Mutating a helical minibinder against a GreA/GreB family elongation factor

A surface that mixes hydrophobic side chains with charges of both signs and exposed loop backbone is an awkward one to bind. A partner must cover the greasy parts without stranding polar groups away from water. The target here, a GreA/GreB family elongation factor from Niveispirillum, offers such a site to a 92-residue helical minibinder. All structures and outcomes below are predicted by a model, and none comes from an experiment.

Target sequence: MNRKVQIGDPPIRILRNDLEKIENLLDSLHRSYARISLFLQNEVMRADIVDGTVKGQFVQLGSHVSFTDEAGRVHAGTLFMPEESQPNPPDGISILTPVGCALLGLSPGQTISYDTIDSRTKQITVQAVQNPGD

Starting binder: SDIEKLIELIIEFLEAVKKGDKKNAKKGLYRIINFLNSIVKKVKNEDSKDVILETIIALQYYKVFDDFDDYIVKQIIKYLIKALIALKDDEQ

Structure prediction before any mutation:
Amino acid sequence: MNRKVQIGDPPIRILRNDLEKIENLLDSLHRSYARISLFLQNEVMRADIVDGTVKGQFVQLGSHVSFTDEAGRVHAGTLFMPEESQPNPPDGISILTPVGCALLGLSPGQTISYDTIDSRTKQITVQAVQNPGD
Amino acid sequence: SDIEKLIELIIEFLEAVKKGDKKNAKKGLYRIINFLNSIVKKVKNEDSKDVILETIIALQYYKVFDDFDDYIVKQIIKYLIKALIALKDDEQ
Repeated sequence: MNRKVQIGDPPIRILRNDLEKIENLLDSLHRSYARISLFLQNEVMRADIVDGTVKGQFVQLGSHVSFTDEAGRVHAGTLFMPEESQPNPPDGISILTPVGCALLGLSPGQTISYDTIDSRTKQITVQAVQNPGD
Repeated sequence: SDIEKLIELIIEFLEAVKKGDKKNAKKGLYRIINFLNSIVKKVKNEDSKDVILETIIALQYYKVFDDFDDYIVKQIIKYLIKALIALKDDEQ
């Protein structure tokens, strides 16, 4: 069963440097990540690729993001890409999770639907983004 | 051993959940994830490695929402039991 990313999902932006890191990750992922890899590939393929000089608040690798779920509960964390032999950030949101893939590239006010690890469809809305460069 | 350390971390997580200590339950889950990440590369059996990685993915996801209701805790425990079995199988 493939993911439910649809034409008409909110437009997203991905930094060129983040794209390069993500593509390297995708080339080396263990087979256990196959479903997440496909989701992440689709997000990368549909994204507007921008250079680091483009100003704007959108979720990047290293961004601290706050978002709401369908129940209106607020969640927050730092989007990160797992690296070899490095501990996860304490408040980290791994890009190798359904919610991490869904957050990538979103701007405040944008809503996206995604399938969870147990194949339920959930929705999140980004409230605020604080980028690592400021 | 890795099994003994994982059991210790699971007990700490479950104690926090029993107390309703949401912050320490989330911290306990974080420690479990970090421990599994630290040992996964030395797991020799490929099926065991699959289980450990799937457990890491699931725990990373559940940690984000920190909704530790009965259903979520049950799912976390199921993954953790599978991880323990996978580690024991890999010792063979």

Mutations are always in the binder. Each mutant is built from and compared with the reference, the best design so far, which at first is the starting binder.

(1) The first mutant is p.Asn34Tyr/p.Asp50His/p.Leu53Tyr/p.Ala58Ile. On binder helix 3, Asp50 forms a salt bridge with target Arg31 and a hydrogen bond with target Ser32, Leu53 rests against target His30 and Ser32, and Ala58 grazes target Ile117. Asn34, on helix 2, brushes target Asn88. The mutant is far less likely to bind, by the model, which cannot place it reliably. A lost charge pair and added bulk are plausible causes, but the mutations cannot be judged separately.

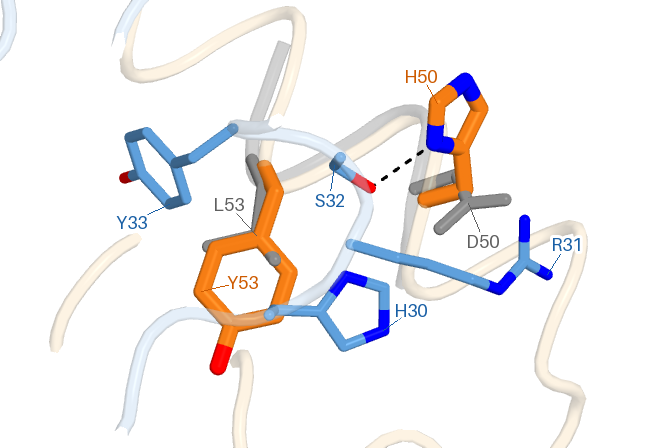
Binder p.Leu53Tyr and p.Asp50His beside target His30, Arg31, Ser32 and Tyr33, with old side chains gray, new ones orange and target residues blue. In every panel, a dashed line is a polar contact in that particular model; the text counts only contacts that most of the models share.

(2) In p.Ile57Phe, the helix 3 residue being replaced lies against target Tyr33 and Ile36. Predicted binding is much weaker, and no dependable complex emerges. Both side chains are hydrophobic, so shape is the likely problem: a rigid ring may not fit where the smaller, branched isoleucine does.

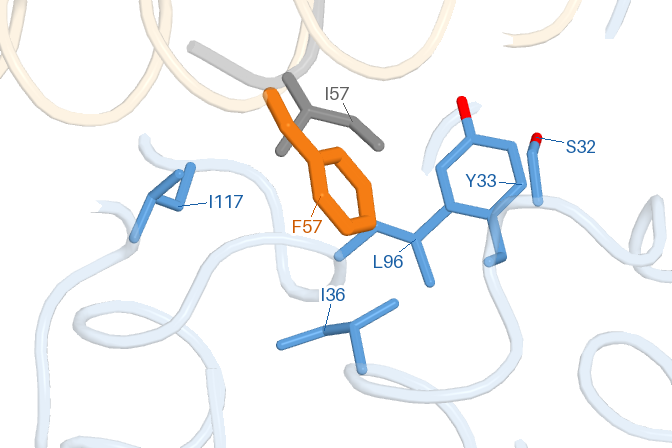
Binder p.Ile57Phe among target Tyr33, Ile36, Leu96 and Ile117.

(3) The pair p.Ala58Ser/p.Tyr62His alters helix 3 opposite target Ile117, which Tyr62 leans on and Ala58 only skims. This is expected to hurt badly, and the binder's placement becomes uncertain. More polar side chains may cover the isoleucine poorly, though either mutation could be responsible.

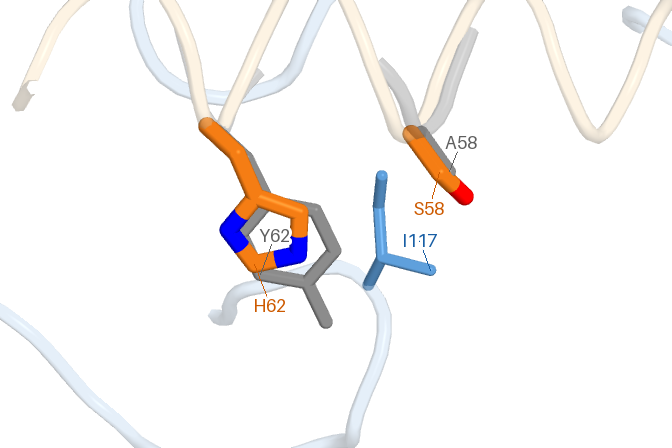
Binder p.Ala58Ser and p.Tyr62His next to target Ile117.

(4) Next, p.Tyr61Arg replaces a helix 3 ring that contacts target Thr97, Pro98, Val99, Tyr114, Thr116 and Ile117, with a hydrogen bond to Tyr114. The model finds binding far less likely and settles on no convincing arrangement. A long, positively charged side chain probably suits this uncharged, partly hydrophobic patch poorly.

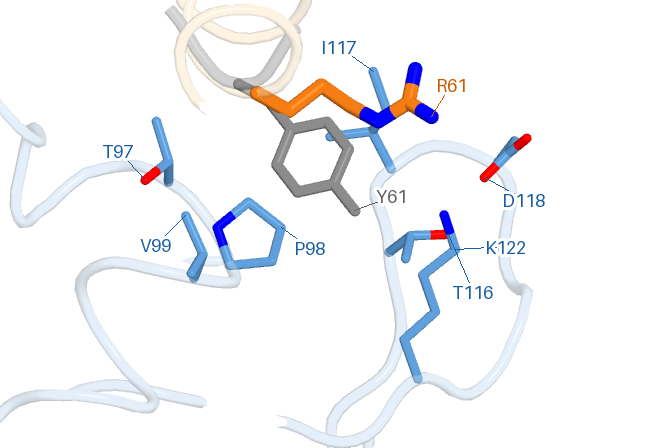
Binder p.Tyr61Arg, laid onto the reference pose, with target Pro98, Val99, Thr116, Ile117 and Lys122.

(5) The mutation p.Ile10Ser falls in helix 1, at a residue with no lasting target contact. The mutant is predicted to bind more tightly and becomes the reference. Ser10 makes no lasting contact either, although binder Val64 now reaches target Phe67. The contacts do not explain how the change acts.

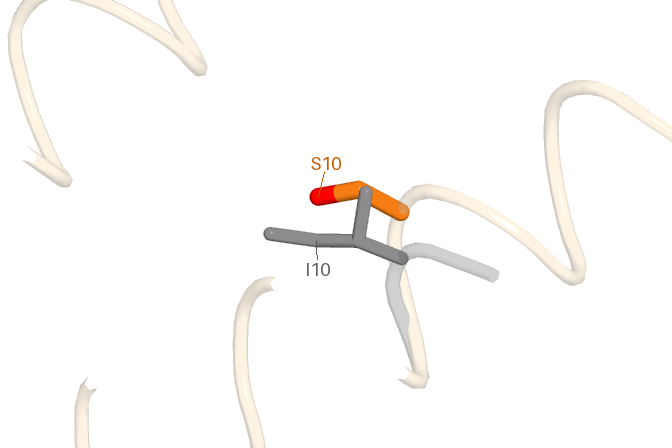
Binder p.Ile10Ser, with no target residue close enough to draw.

(6) In p.Gln60Leu, the original helix 3 glutamine sits against target Ser94 and hydrogen-bonds to it. Binding becomes far less likely by the model, with no trustworthy pose. Leucine's side chain cannot form hydrogen bonds, which suggests that this position needs a polar tip.

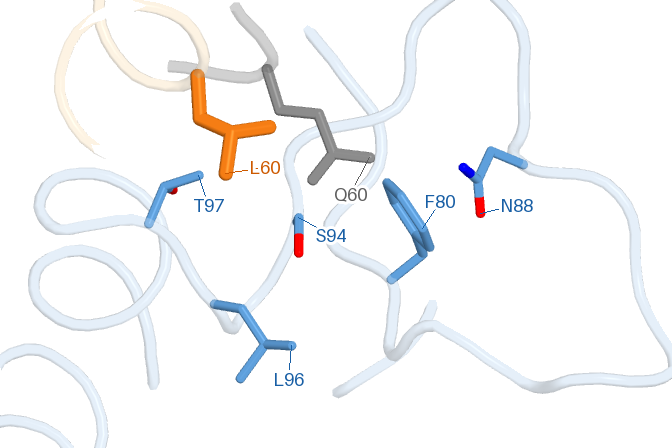
Binder p.Gln60Leu near target Asn88, Ser94, Leu96 and Thr97.

(7) The mutant p.Lys26Arg/p.Asn37Ile/p.Asp67Asn/p.Tyr79His spans much of the binder. Loop residue Asp67 has a salt bridge to target Arg73, while Lys26 and Asn37 (helix 2) and Tyr79 (helix 4) lightly touch target Ala76, Asn88 and Ile117, respectively. It is predicted to bind much more weakly. Ile37 meets target Ser85, Asn67 only grazes target Arg73, and Arg26 and His79 find no regular partner. Binder Ile57 also loses target Ile36, and binder Val64 loses target Phe67. Helix 3 may be less well seated, but no single mutation can be blamed.

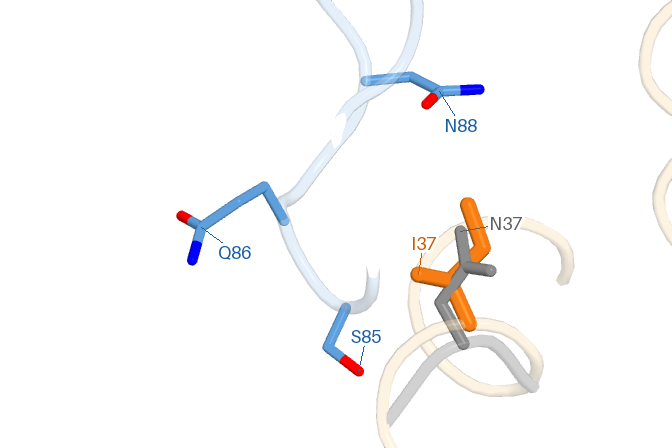
Binder p.Asn37Ile beside target Ser85, Gln86 and Asn88.

(8) With p.Tyr61Glu/p.Asp67Asn, the changes fall on the ring lying among target Pro98, Val99 and Tyr114 and on the aspartate paired with target Arg73. Together they are expected to help, and both are carried forward. Glu61 stays against target Pro98 and Val99 and hydrogen-bonds to the Val99 backbone, while Asn67 gives up the salt bridge. Binder Ile57 and Phe65 gain target Ile117 and Lys122, respectively. A carboxylate is a good acceptor for a backbone NH, which could explain the gain, although Glu61 is not tested alone.

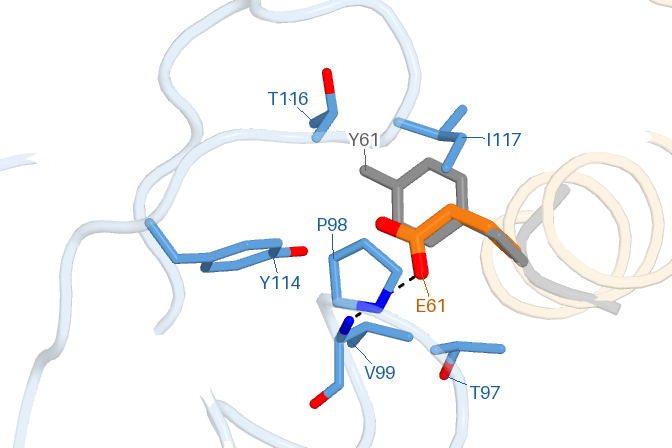
Binder p.Tyr61Glu among target Pro98, Val99, Tyr114 and Thr116.

(9) The mutation p.Lys63Tyr exchanges a helix 3 lysine that hydrogen-bonds to the backbone of target Pro90. Tighter binding is predicted, making this the new reference. Tyr63 keeps the bond and also lies against the proline, a commonly favorable pairing of rings. New hydrogen bonds may contribute too, from binder Asn34 and Gln60 to target Asn88, and from the binder's Phe65 backbone to target His75.

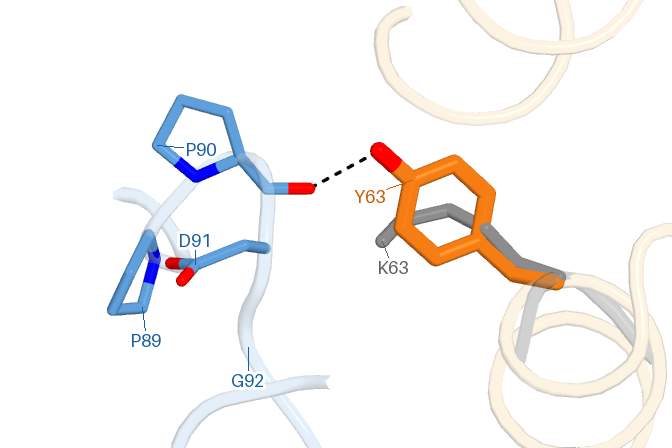
Binder p.Lys63Tyr alongside target Pro89, Pro90, Asp91 and Gly92.

(10) Consider p.Tyr30Gly/p.Lys49Glu. Binder Tyr30, on helix 2, covers target Asn88 and Pro90 and hydrogen-bonds to the Asn88 backbone, while Lys49, on helix 3, touches target His30. The pair is expected to hurt greatly. Gly30 loses hold of the target, and Glu49 scarcely reaches target His30. Binder Gln60 loses its bond to target Asn88, and binder Glu46 drops its bond to target His30 and replaces binder Asp47 in pairing with target Arg31. Removing the ring is a plausible cause, especially as glycine also destabilizes helices, but this mutant alone cannot establish that.

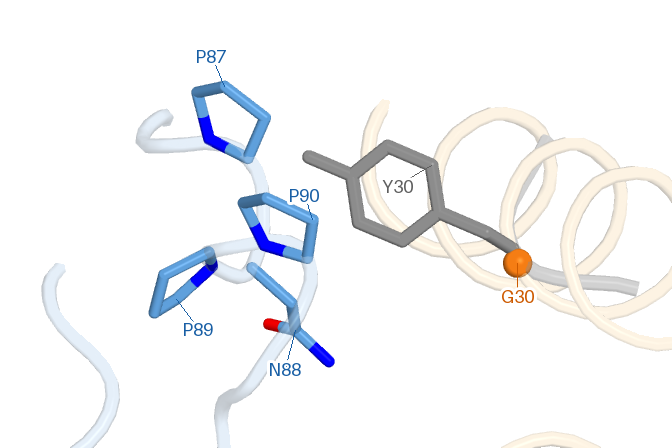
Binder p.Tyr30Gly facing target Pro87, Asn88, Pro89 and Pro90.

(11) In p.Arg31Lys/p.Asn37Lys/p.Ile72Glu/p.Gln75Arg, only Asn37 starts with a consistent contact, a hydrogen bond to target Asn88. The mutant is predicted to bind more tightly, and all four mutations enter the reference. On helix 2, Lys37 keeps that bond and adds one to the backbone of target Gln86, while Lys31 remains unengaged. On helix 4, Glu72 forms a salt bridge with target Arg120, and Arg75 forms one with target Asp118, despite resting against the like-charged Arg120. Complementary charges may extend the interface, but the credit belongs to the whole set.

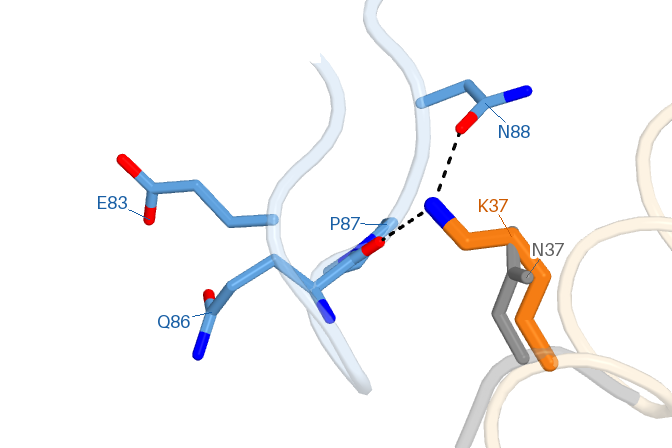
Binder p.Asn37Lys near target Glu83, Gln86, Pro87 and Asn88.

(12) The helix 2 lysine in p.Lys41Gln makes only glancing contact with target Glu84 and Ser85. Predicted binding is about the same, so the reference stays. Gln41 touches and hydrogen-bonds to target Glu84, but such a bond at the rim probably gains little over bonding to water.

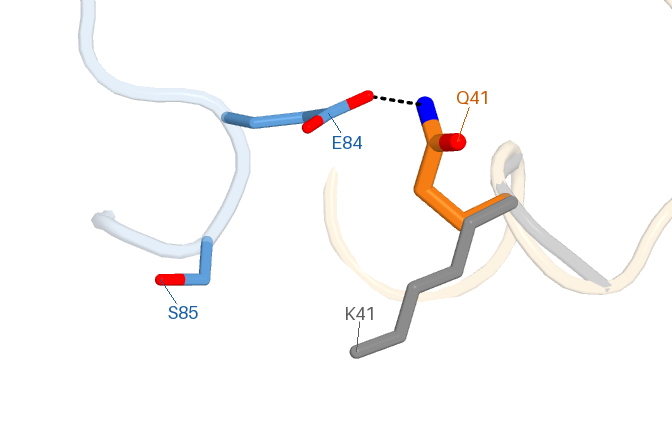
Binder p.Lys41Gln beside target Glu84 and Ser85.

(13) In p.Lys49Ile/p.Gln60Glu, Lys49 leans on target His30, while Gln60 hydrogen-bonds to target Asn88 and touches target Thr97. The pair is expected to make little difference and is not kept. Both replacements preserve those contacts, although binder Glu46 and Asp47 lose their links to target His30 and Arg31. Unlike leucine, glutamate retains a hydrogen-bonding tip at position 60, which may be why it is tolerated.

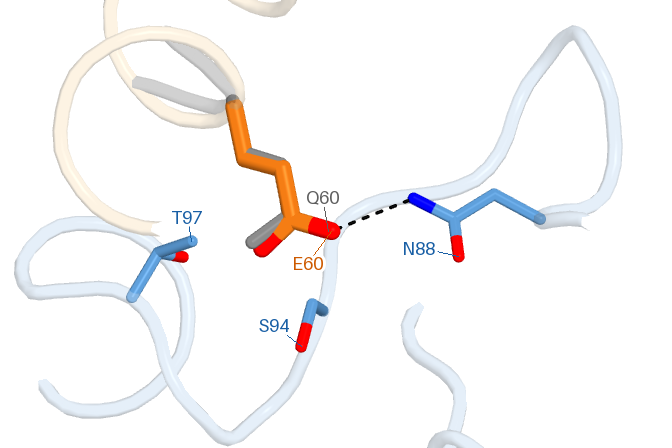
Binder p.Gln60Glu with target Asn88, Ser94 and Thr97.

(14) The mutation p.Asp50Glu lengthens the acid that pairs with target Arg31 and hydrogen-bonds to target Ser32. Modelled binding hardly moves, and Asp50 stays. Glu50 keeps the salt bridge without the hydrogen bond, suggesting that the latter is dispensable.

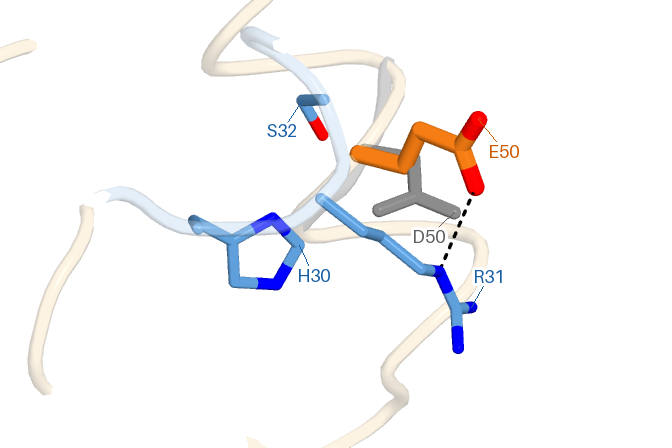
Binder p.Asp50Glu next to target His30, Arg31 and Ser32.

(15) Now take p.Lys37His/p.Glu46Gln/p.Phe65Gln/p.Arg75Gly. Phe65, on helix 3, nestles among target Phe67, His75, Val99, Lys122 and Ile124. Binder Lys37 bonds to target Gln86 and Asn88, Glu46 to target His30, and Arg75 pairs with target Asp118. The mutant is predicted to bind far more weakly. His37 retains only target Asn88 and Gln46 keeps its bond, but Gln65 makes only faint contacts and Gly75 none that persist. Binder Ile57, Glu61 and Tyr79 also shed contacts. Lost hydrophobic burial and a lost salt bridge probably contribute, in unknown shares.

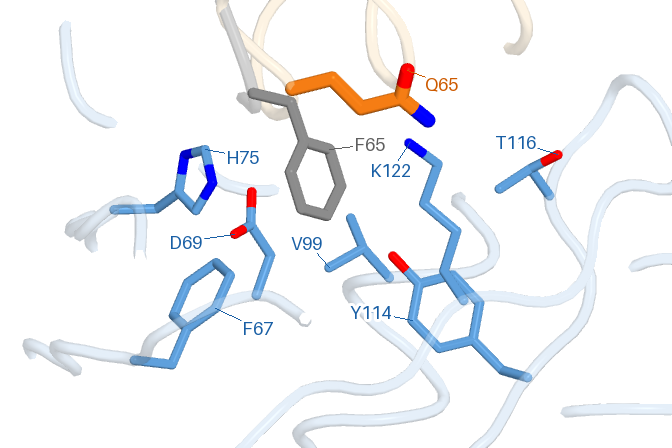
Binder p.Phe65Gln among target Phe67, His75, Val99 and Lys122.

(16) The pair p.Tyr30Gln/p.Ile57Ala replaces the ring over target Asn88 and Pro90 and the branched chain against target Tyr33, Ile36 and Ile117. Much weaker binding is expected. Gln30 hydrogen-bonds to the backbone of target Asn88 and Pro89, while Ala57 hardly reaches its neighbors. Those bonds and some new contacts elsewhere apparently cannot make up for the lost nonpolar surface, though neither position is isolated.

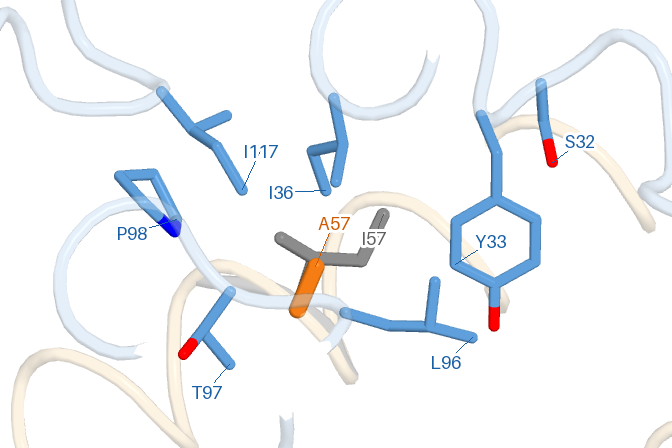
Binder p.Ile57Ala among target Tyr33, Ile36, Leu96 and Ile117.

(17) In p.Tyr71Glu, the helix 4 tyrosine lies along target Arg120. Predicted binding is essentially unchanged, and the mutation is not retained. Glu71 finds no stable partner, binder Glu72 and Arg75 lose their salt bridges, and binder Glu61 leaves target Thr116. The contacts do not explain this tolerance, which cautions against crediting those bridges for the gain in mutant 11.

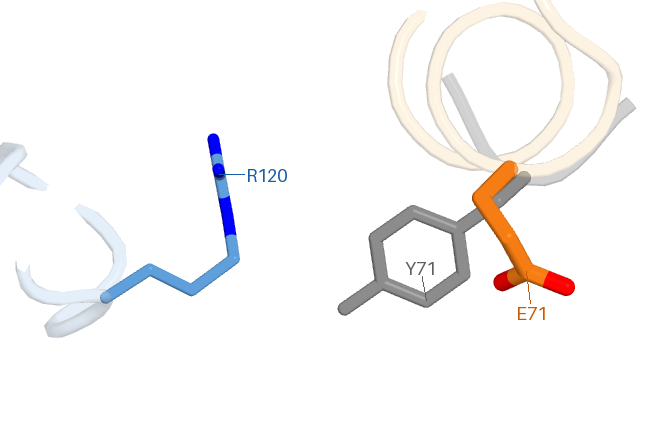
Binder p.Tyr71Glu beside target Arg120.

(18) On its own, p.Lys49Glu reverses the charge of the residue touching target His30. The model rates binding about equal, leaving the reference in place. Glu49 keeps the contact and adds a hydrogen bond, while binder Glu46 switches from target His30 to target Arg31. This points to p.Tyr30Gly as the main liability in mutant 10, although the reference has changed since then.

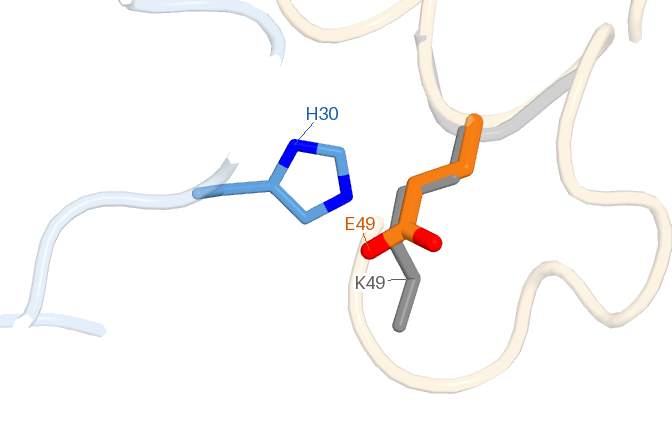
Binder p.Lys49Glu beside target His30.

The best design overall is mutant 11, which is predicted to bind far more tightly than the starting binder. It carries p.Ile10Ser/p.Arg31Lys/p.Asn37Lys/p.Tyr61Glu/p.Lys63Tyr/p.Asp67Asn/p.Ile72Glu/p.Gln75Arg.

Final binder: SDIEKLIELSIEFLEAVKKGDKKNAKKGLYKIINFLKSIVKKVKNEDSKDVILETIIALQEYYVFDNFDDYEVKRIIKYLIKALIALKDDEQ

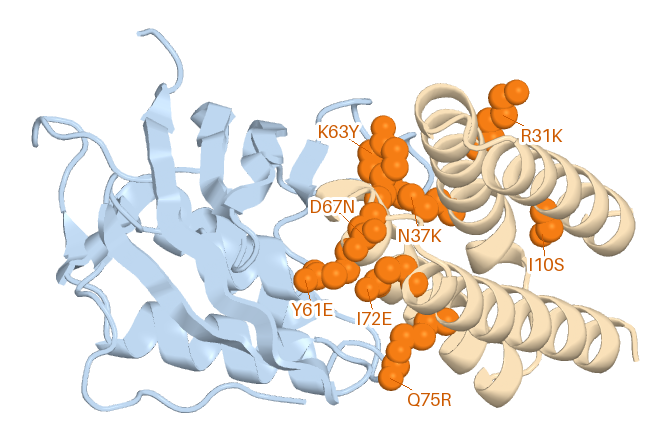
The final complex, with the target pale blue, the binder pale orange and side chains that differ from the start as orange spheres.

Against this target, the predictions favor an interface centered on binder helix 3. Its hydrophobic contacts come from Ile57 against target Tyr33, Ile36 and Ile117, from Val64 and Phe65 around target Val99, and from Leu53 and a small Ala58. Between them, the predictions favor hydrogen-bond acceptors: glutamine or glutamate at position 60, and glutamate at 61 facing the target's Val99 backbone. The target loop from Gln86 to Pro90 is best met by tyrosines at binder positions 30 and 63 and by donors such as Asn34 and Lys37.

At the edges, an acid at binder position 50 complements target Arg31, and binder Glu72 and Arg75 complement target Arg120 and Asp118, though these helix 4 bridges appear dispensable. Binder positions 41, 49 and 71 tolerate change. The predictions argue most directly against phenylalanine at 57, leucine at 60 and arginine at 61. With less certainty, because the mutations come in groups, they also disfavor shrinking Ile57 or replacing Tyr30, Tyr62 or Phe65 with smaller or more polar residues.